Biochemist: A tryptophan near the end of the target chain sits on a strand in the binding site. The target is phosphoglycerate kinase from Eggerthellaceae, possibly just one domain, and the binder is a nanobody.

Target: MGLDMYLTKRSAAARDEQGEMVAYWRKANHIHGWFERNVAYGELENCELYPVSFEQLMSLGITCQLVKANPESAPVLLPRQEGFFFGSSEYNDDYFMDVDDTLEIIRQVCDALQDGDELFYHAWW

Starting nanobody: QLQLVESGGGLVQAGGSMRLSCAASRNININIWGWHRQAPGKQRELVAKISGGRTDYADSVKGRFTISRDNTKNTVYLQMNSLKVEDTAVYYCAALSFHVVKSYWGQGTQVTVSS

Predicted structure:
């Protein structure tokens, strides 16, 4: 077990108001920390859903791009977040792999997003 | 509104078994059920999760605990076998519905394992 992270979309076109999981991360504590600071505006609660705007998601994308371009600035731009189940505190290959994965997730989600769609971040630990 | 009600806790001797239940008060489609526990002075931790047909367990309970659900009763279960003193905690159920975009916590049930 450990930190599981999700982005869930509720489609405006689906009159059944069904949601679907559109992103998954495991123990990407720097990404979790970003959501905590910029979406929850403080400490995230376990298992709770937090609305994420298109603009917030694009901001995460810009941050990830800056980290790739300036790896030495990673601790300032997208710091690790420590926790018993949250994974490594090192800025290693796994850190940057999670950054790359996040950029691809954002691209796919934004390409599929339609007016009125809602996004929610939630995490289980 | 929807409430989660845990039951089945209590006192049990080490090596024993116990089954916890958590029932939703309304028939809402729950996509993820979880069991967490919190021992005194410790952080609440996820011990078992069921999502669709997949289950996942904390290493400390793998092989001893089994999460299952009964769709007809809107109920999730935690079967706990080979209980240890270290399993003593308040156990909370959690549920998340994608459809109504809401999560829920139960109020908790005490499990005490005596040596």

What meets that tryptophan?

Structural biologist: Numbering each chain sequentially, without an antibody scheme, it is Trp124. The binder's Ile32, His36, Lys49, Ala94 and Leu96 lie against it. These structures and all the binding effects, however believable, are computed rather than measured.

Biochemist: What happens with glutamine in place of Ser51 and serine in place of His99?

Structural biologist: Ser51 in CDR2 has no lasting contact, and His99 in CDR3 grazes target Asp16, Glu17 and Gln18. Predicted binding is improved, making this design the reference that further swaps build on and are compared with. Gln51 hydrogen-bonds to target Tyr6, while Ser99 pairs backbone to backbone with target Gln18 and Gly19. Either could explain the gain.

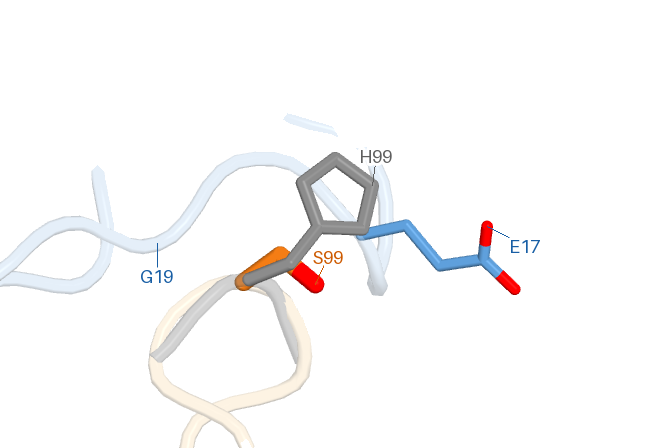
Serine (orange) in place of His99 (gray), with target Glu17 and Gly19 (blue). Only one of the repeated predictions is pictured each time, with dashes for its possible hydrogen bonds; the description keeps to bonds found in a majority of the models.

Biochemist: And phenylalanine in place of Ile32, with serine in place of Val100?

Structural biologist: Ile32 in CDR1 rests on target Tyr6 and Trp124, and Val100 in CDR3 on target Glu17. The design scores below the reference. Phe32 also reaches target His122, but Ser100 loses touch and neighbouring CDR3 contacts rearrange, which may outweigh the extra packing.

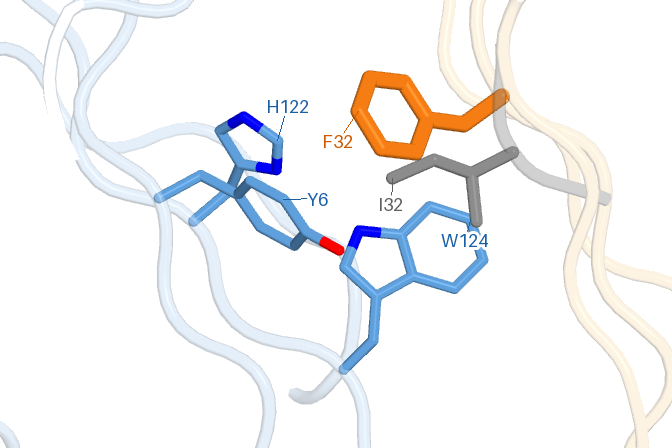
Phenylalanine in place of Ile32, with target Tyr6, His122 and Trp124.

Biochemist: What about tyrosine in place of Leu96 and isoleucine in place of Ser103?

Structural biologist: Both are in CDR3. Leu96 contacts target Leu49, His122 and Trp124, and Ser103 hydrogen-bonds to the target's Cys47 backbone. Predicted binding is greatly reduced, and no reliable pose emerges. Crowding by the larger side chains is one possibility.

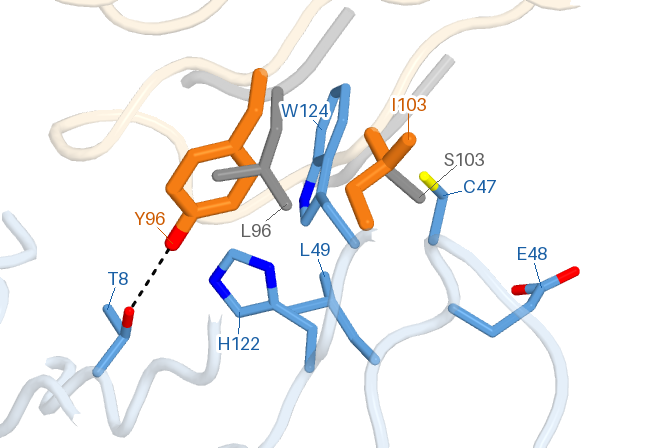
Tyrosine in place of Leu96 and isoleucine in place of Ser103, with target Cys47, Leu49, His122 and Trp124.

Biochemist: Tryptophan in place of Arg54, and alanine in place of Lys102?

Structural biologist: Arg54 in CDR2 forms a salt bridge with target Asp4 and a hydrogen bond with target Tyr24, but lies near the target's positive Arg26. Lys102 in CDR3 brushes target Leu49. This design scores above the reference and replaces it. Neither new residue makes a firm contact here, though the binder's Phe98 now meets target Glu20. Relief of charge repulsion might help, but the swaps' effects cannot be separated.

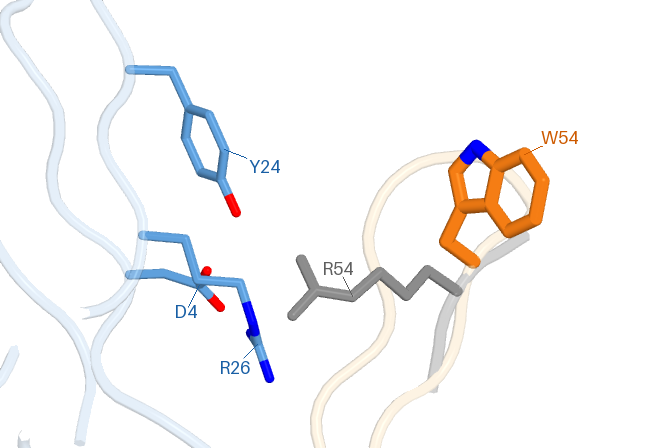
Tryptophan in place of Arg54, with target Asp4, Tyr24 and Arg26.

Biochemist: How does aspartate in place of Leu96 fare?

Structural biologist: The leucine offers nonpolar contact to target Leu49, His122 and Trp124. The swap is predicted to strengthen binding and joins the reference. Asp96 stays against His122 and Trp124 and hydrogen-bonds to both. Their rings carry nitrogens that can donate to a carboxylate, which probably outweighs losses such as the binder's Ser103 hydrogen bond.

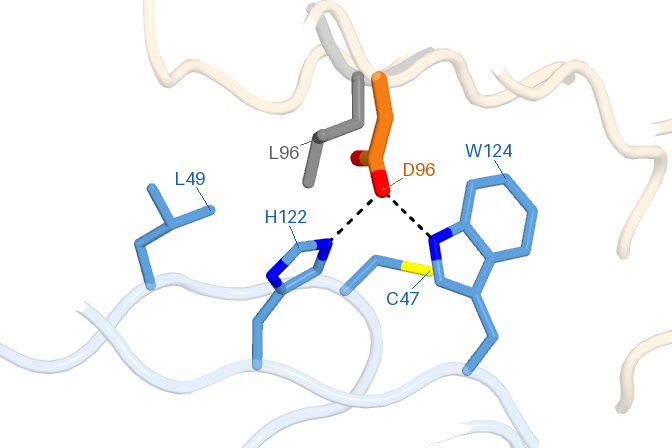
Aspartate in place of Leu96, with target Cys47, Leu49, His122 and Trp124.

Biochemist: And glutamine in place of Asp56, with tyrosine in place of Ala95?

Structural biologist: Asp56 in CDR2 touches target Met1 and forms a salt bridge with target Arg26. Ala95 in CDR3 skims target Trp124. The design scores far below the reference and cannot be placed with confidence. The lost charge or the added bulk could be responsible.

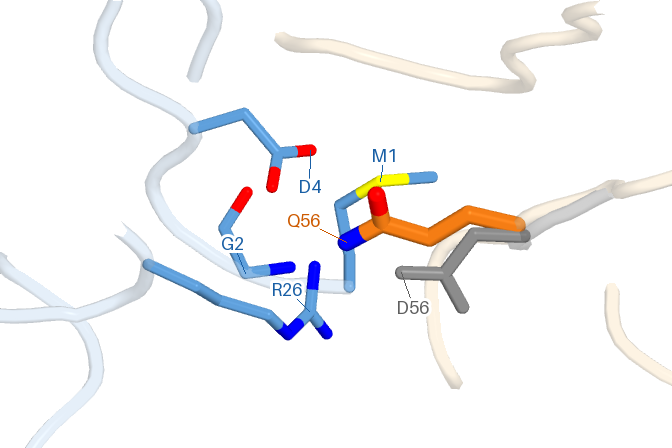
Glutamine in place of Asp56, overlaid on the reference pose, with target Met1, Asp4 and Arg26.

Biochemist: What does asparagine in place of Val100 do?

Structural biologist: In this reference, Val100 only grazes target Arg10. The swap is predicted to weaken binding sharply, leaving no dependable pose. So slight a contact doesn't explain that; perhaps the branched valine helps shape CDR3.

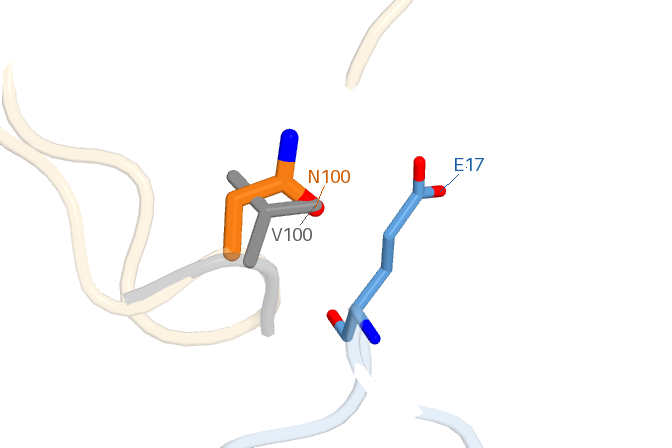
Asparagine in place of Val100, with target Glu17.

Biochemist: Phenylalanine in place of Ala95, plus valine in place of Ser99?

Structural biologist: Ala95 lies at the edge of target Trp124, and Ser99 makes backbone hydrogen bonds with target Gln18 and Gly19. Predicted binding is greatly reduced, and the binder's placement is uncertain. A ring may not fit at 95, or valine may disturb the backbone pairing.

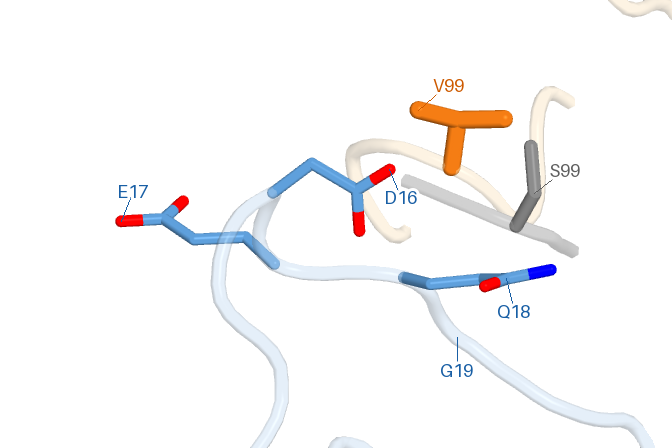
Valine in place of Ser99, with target Asp16, Glu17, Gln18 and Gly19.

Biochemist: What about methionine in place of Gly34?

Structural biologist: Gly34 in CDR1 makes marginal contact with target Trp124. This design scores far below the reference. There is no trustworthy pose to inspect, but a long side chain plausibly takes space that the tryptophan needs.

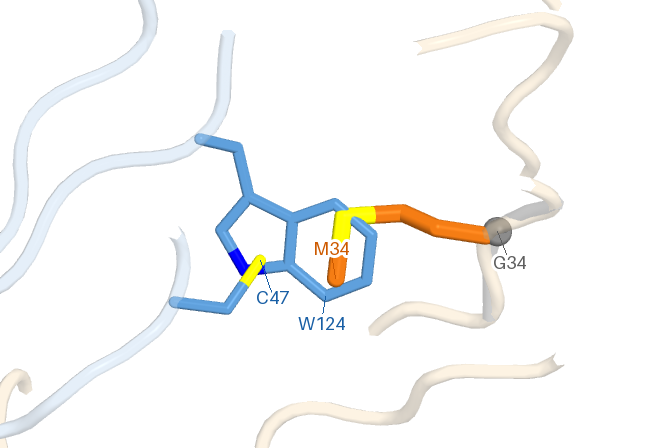
Methionine in place of Gly34, overlaid on the reference pose, with target Cys47 and Trp124.

Biochemist: And methionine in place of Asp96, with tyrosine in place of Val100?

Structural biologist: Asp96 hydrogen-bonds to target His122 and Trp124, while Val100 brushes target Arg10. The pair is predicted to weaken binding substantially. Met96 restores leucine-like packing and Tyr100 hydrogen-bonds to target Glu17, but the aspartate's bonds are gone. The new contacts apparently cannot replace what the old residues supply.

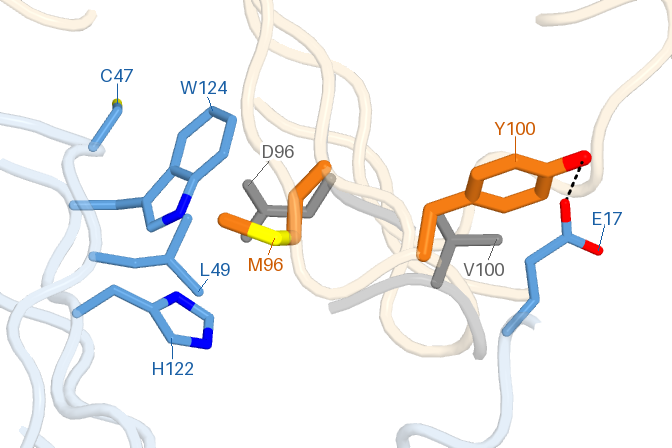
Methionine in place of Asp96 and tyrosine in place of Val100, with target Glu17, Leu49, His122 and Trp124.

Biochemist: Aspartate in place of Trp54, and methionine in place of Ala58?

Structural biologist: In the current reference, Trp54 leans on target Arg26, and Ala58, also in CDR2, just reaches target Met1. Predicted binding is essentially unchanged, so the reference stays. Asp54 finds no stable partner, Met58 remains peripheral, and the binder's Asp56 gains a hydrogen bond to the Met1 backbone. This suggests that tryptophan is dispensable at 54.

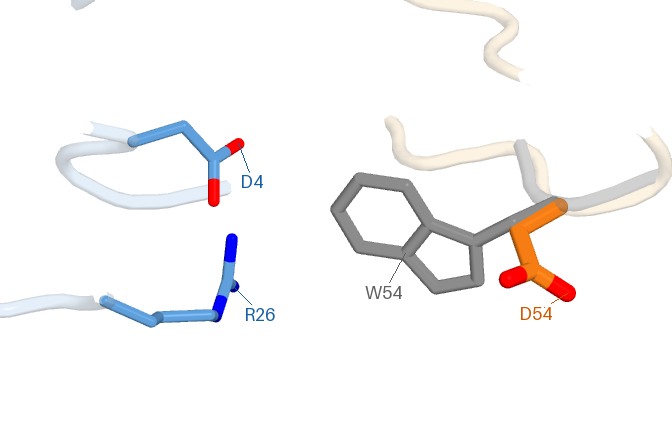
Aspartate in place of Trp54, with target Asp4 and Arg26.

Biochemist: How about phenylalanine in place of Ile32 and lysine in place of Trp54?

Structural biologist: Ile32 sits against target Tyr6 and Trp124, and Trp54 against target Arg26. The design scores far below the reference. Phe32 keeps both partners and Lys54 holds none, while the binder's His36, Gln51 and Asp96 lose hydrogen bonds to target Asn46, Tyr6 and Trp124, respectively. The ring may displace its neighbours, and lysine may be repelled by Arg26.

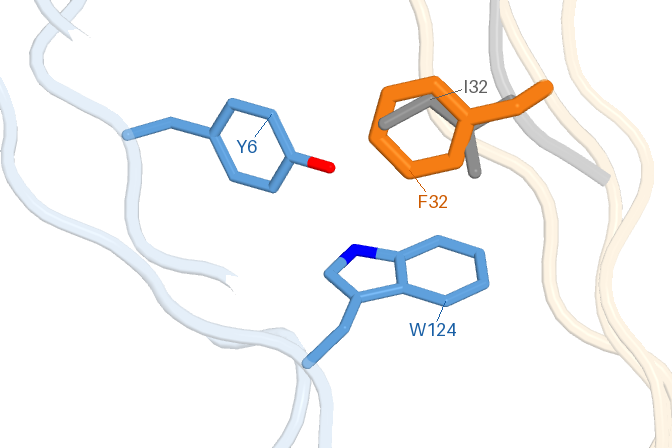
Phenylalanine in place of Ile32, with target Tyr6 and Trp124.

Biochemist: Tyrosine in place of both Ala94 and Val100?

Structural biologist: Ala94 in CDR3 nestles against target Trp124, and Val100 lightly touches target Arg10. Predicted binding is sharply reduced, with no convincing pose. Tyrosine could crowd Trp124, although losing the valine may be enough by itself.

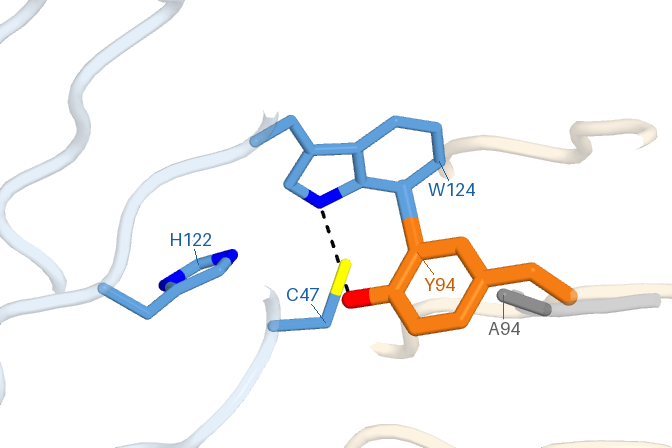
Tyrosine in place of Ala94, with target Cys47, His122 and Trp124.

Biochemist: And alanine in place of Phe98, with tyrosine in place of Val100?

Structural biologist: Phe98 in CDR3 lies on target Tyr6 and Met21, while Val100 skims target Arg10. Together the swaps are predicted to weaken binding greatly. Ala98 takes over the backbone bond to target Gly19 from the binder's Ser99, and Tyr100's backbone bonds to Arg10. Lost aromatic packing and a shifted loop are both plausible causes.

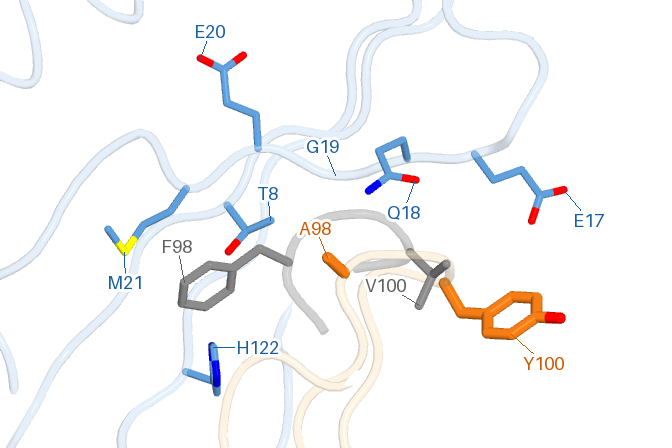
Alanine in place of Phe98 and tyrosine in place of Val100, with target Glu17, Gly19 and Met21.

Biochemist: What of valine in place of Gly34 and glutamine in place of Ser103?

Structural biologist: Both make only glancing contacts, Gly34 with target Trp124 and Ser103 with target Cys47, Leu49 and His122. The design scores far below the reference. Val34 presses on Trp124 and Gln103 on Leu49, but the binder's Ile32 and Lys49 lose Trp124. Filling the space at 34 may push the tryptophan away from them.

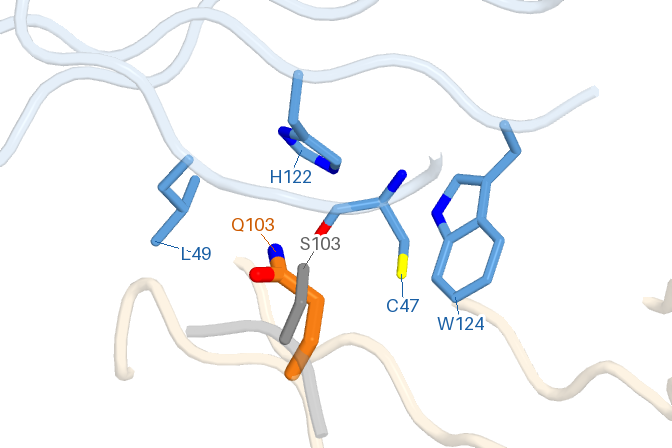
Glutamine in place of Ser103, with target Cys47, Leu49, His122 and Trp124.

Biochemist: Arginine in place of Trp54, with isoleucine in place of Asp96?

Structural biologist: Trp54 contacts target Arg26, and Asp96 hydrogen-bonds to target His122 and Trp124. Predicted binding is greatly reduced. Arg54 has no settled contact, Ile96 touches both rings without hydrogen bonds, and the binder's Asp56 sits near the like-charged target Asp4. This fits a preference for aspartate at 96, though arginine may contribute.

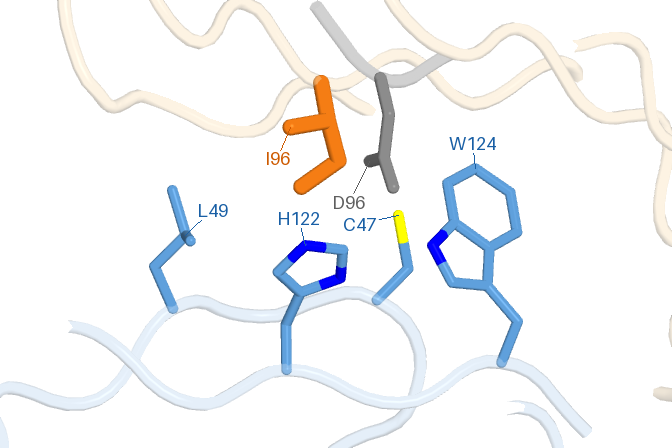
Isoleucine in place of Asp96, with target Cys47, Leu49, His122 and Trp124.

Biochemist: Which design comes out best overall?

Structural biologist: The one carrying Gln51, Trp54, Asp96, Ser99 and Ala102, which scores far above the start.

Its sequence: QLQLVESGGGLVQAGGSMRLSCAASRNININIWGWHRQAPGKQRELVAKIQGGWTDYADSVKGRFTISRDNTKNTVYLQMNSLKVEDTAVYYCAADSFSVVASYWGQGTQVTVSS

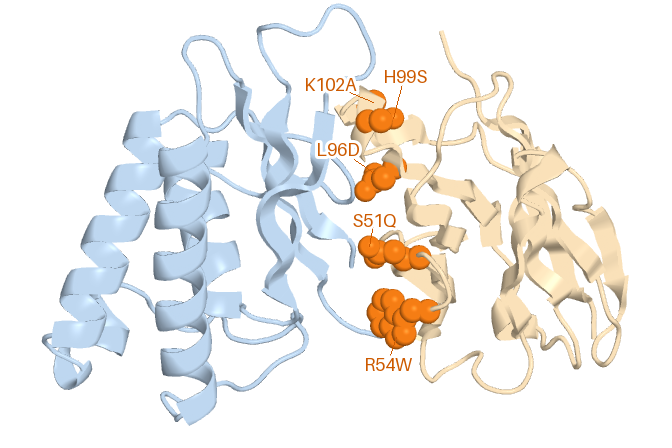
The whole final complex, with the target pale blue, the binder pale orange and side chains that differ from the start as orange spheres.

Biochemist: So what does this target want from a binder?

Structural biologist: The predictions favor a close fit around target Trp124, made by the binder's Ile32, Lys49 and framework His36 and Leu46, with small residues at 34, 94 and 95. At 96, they favor aspartate's hydrogen bonds to target His122 and Trp124 over nonpolar packing alone.

In CDR2, the preferred model pairs positive Lys49 with target Asp4, negative Asp56 with target Arg26, and polar Gln51 with target Tyr6. In CDR3, it keeps aromatic Phe98 on target Tyr6 and Met21, small Ser99 along the target's loop backbone, valine at 100, and Val101 against target Arg10 and Phe120.

The predictions argue against bulk beside Trp124, replacing Val100 and, more tentatively, positive charge at 54. Only positions 34, 96 and 100 have single swaps behind them, so the other preferences rest on paired swaps or modelled contacts.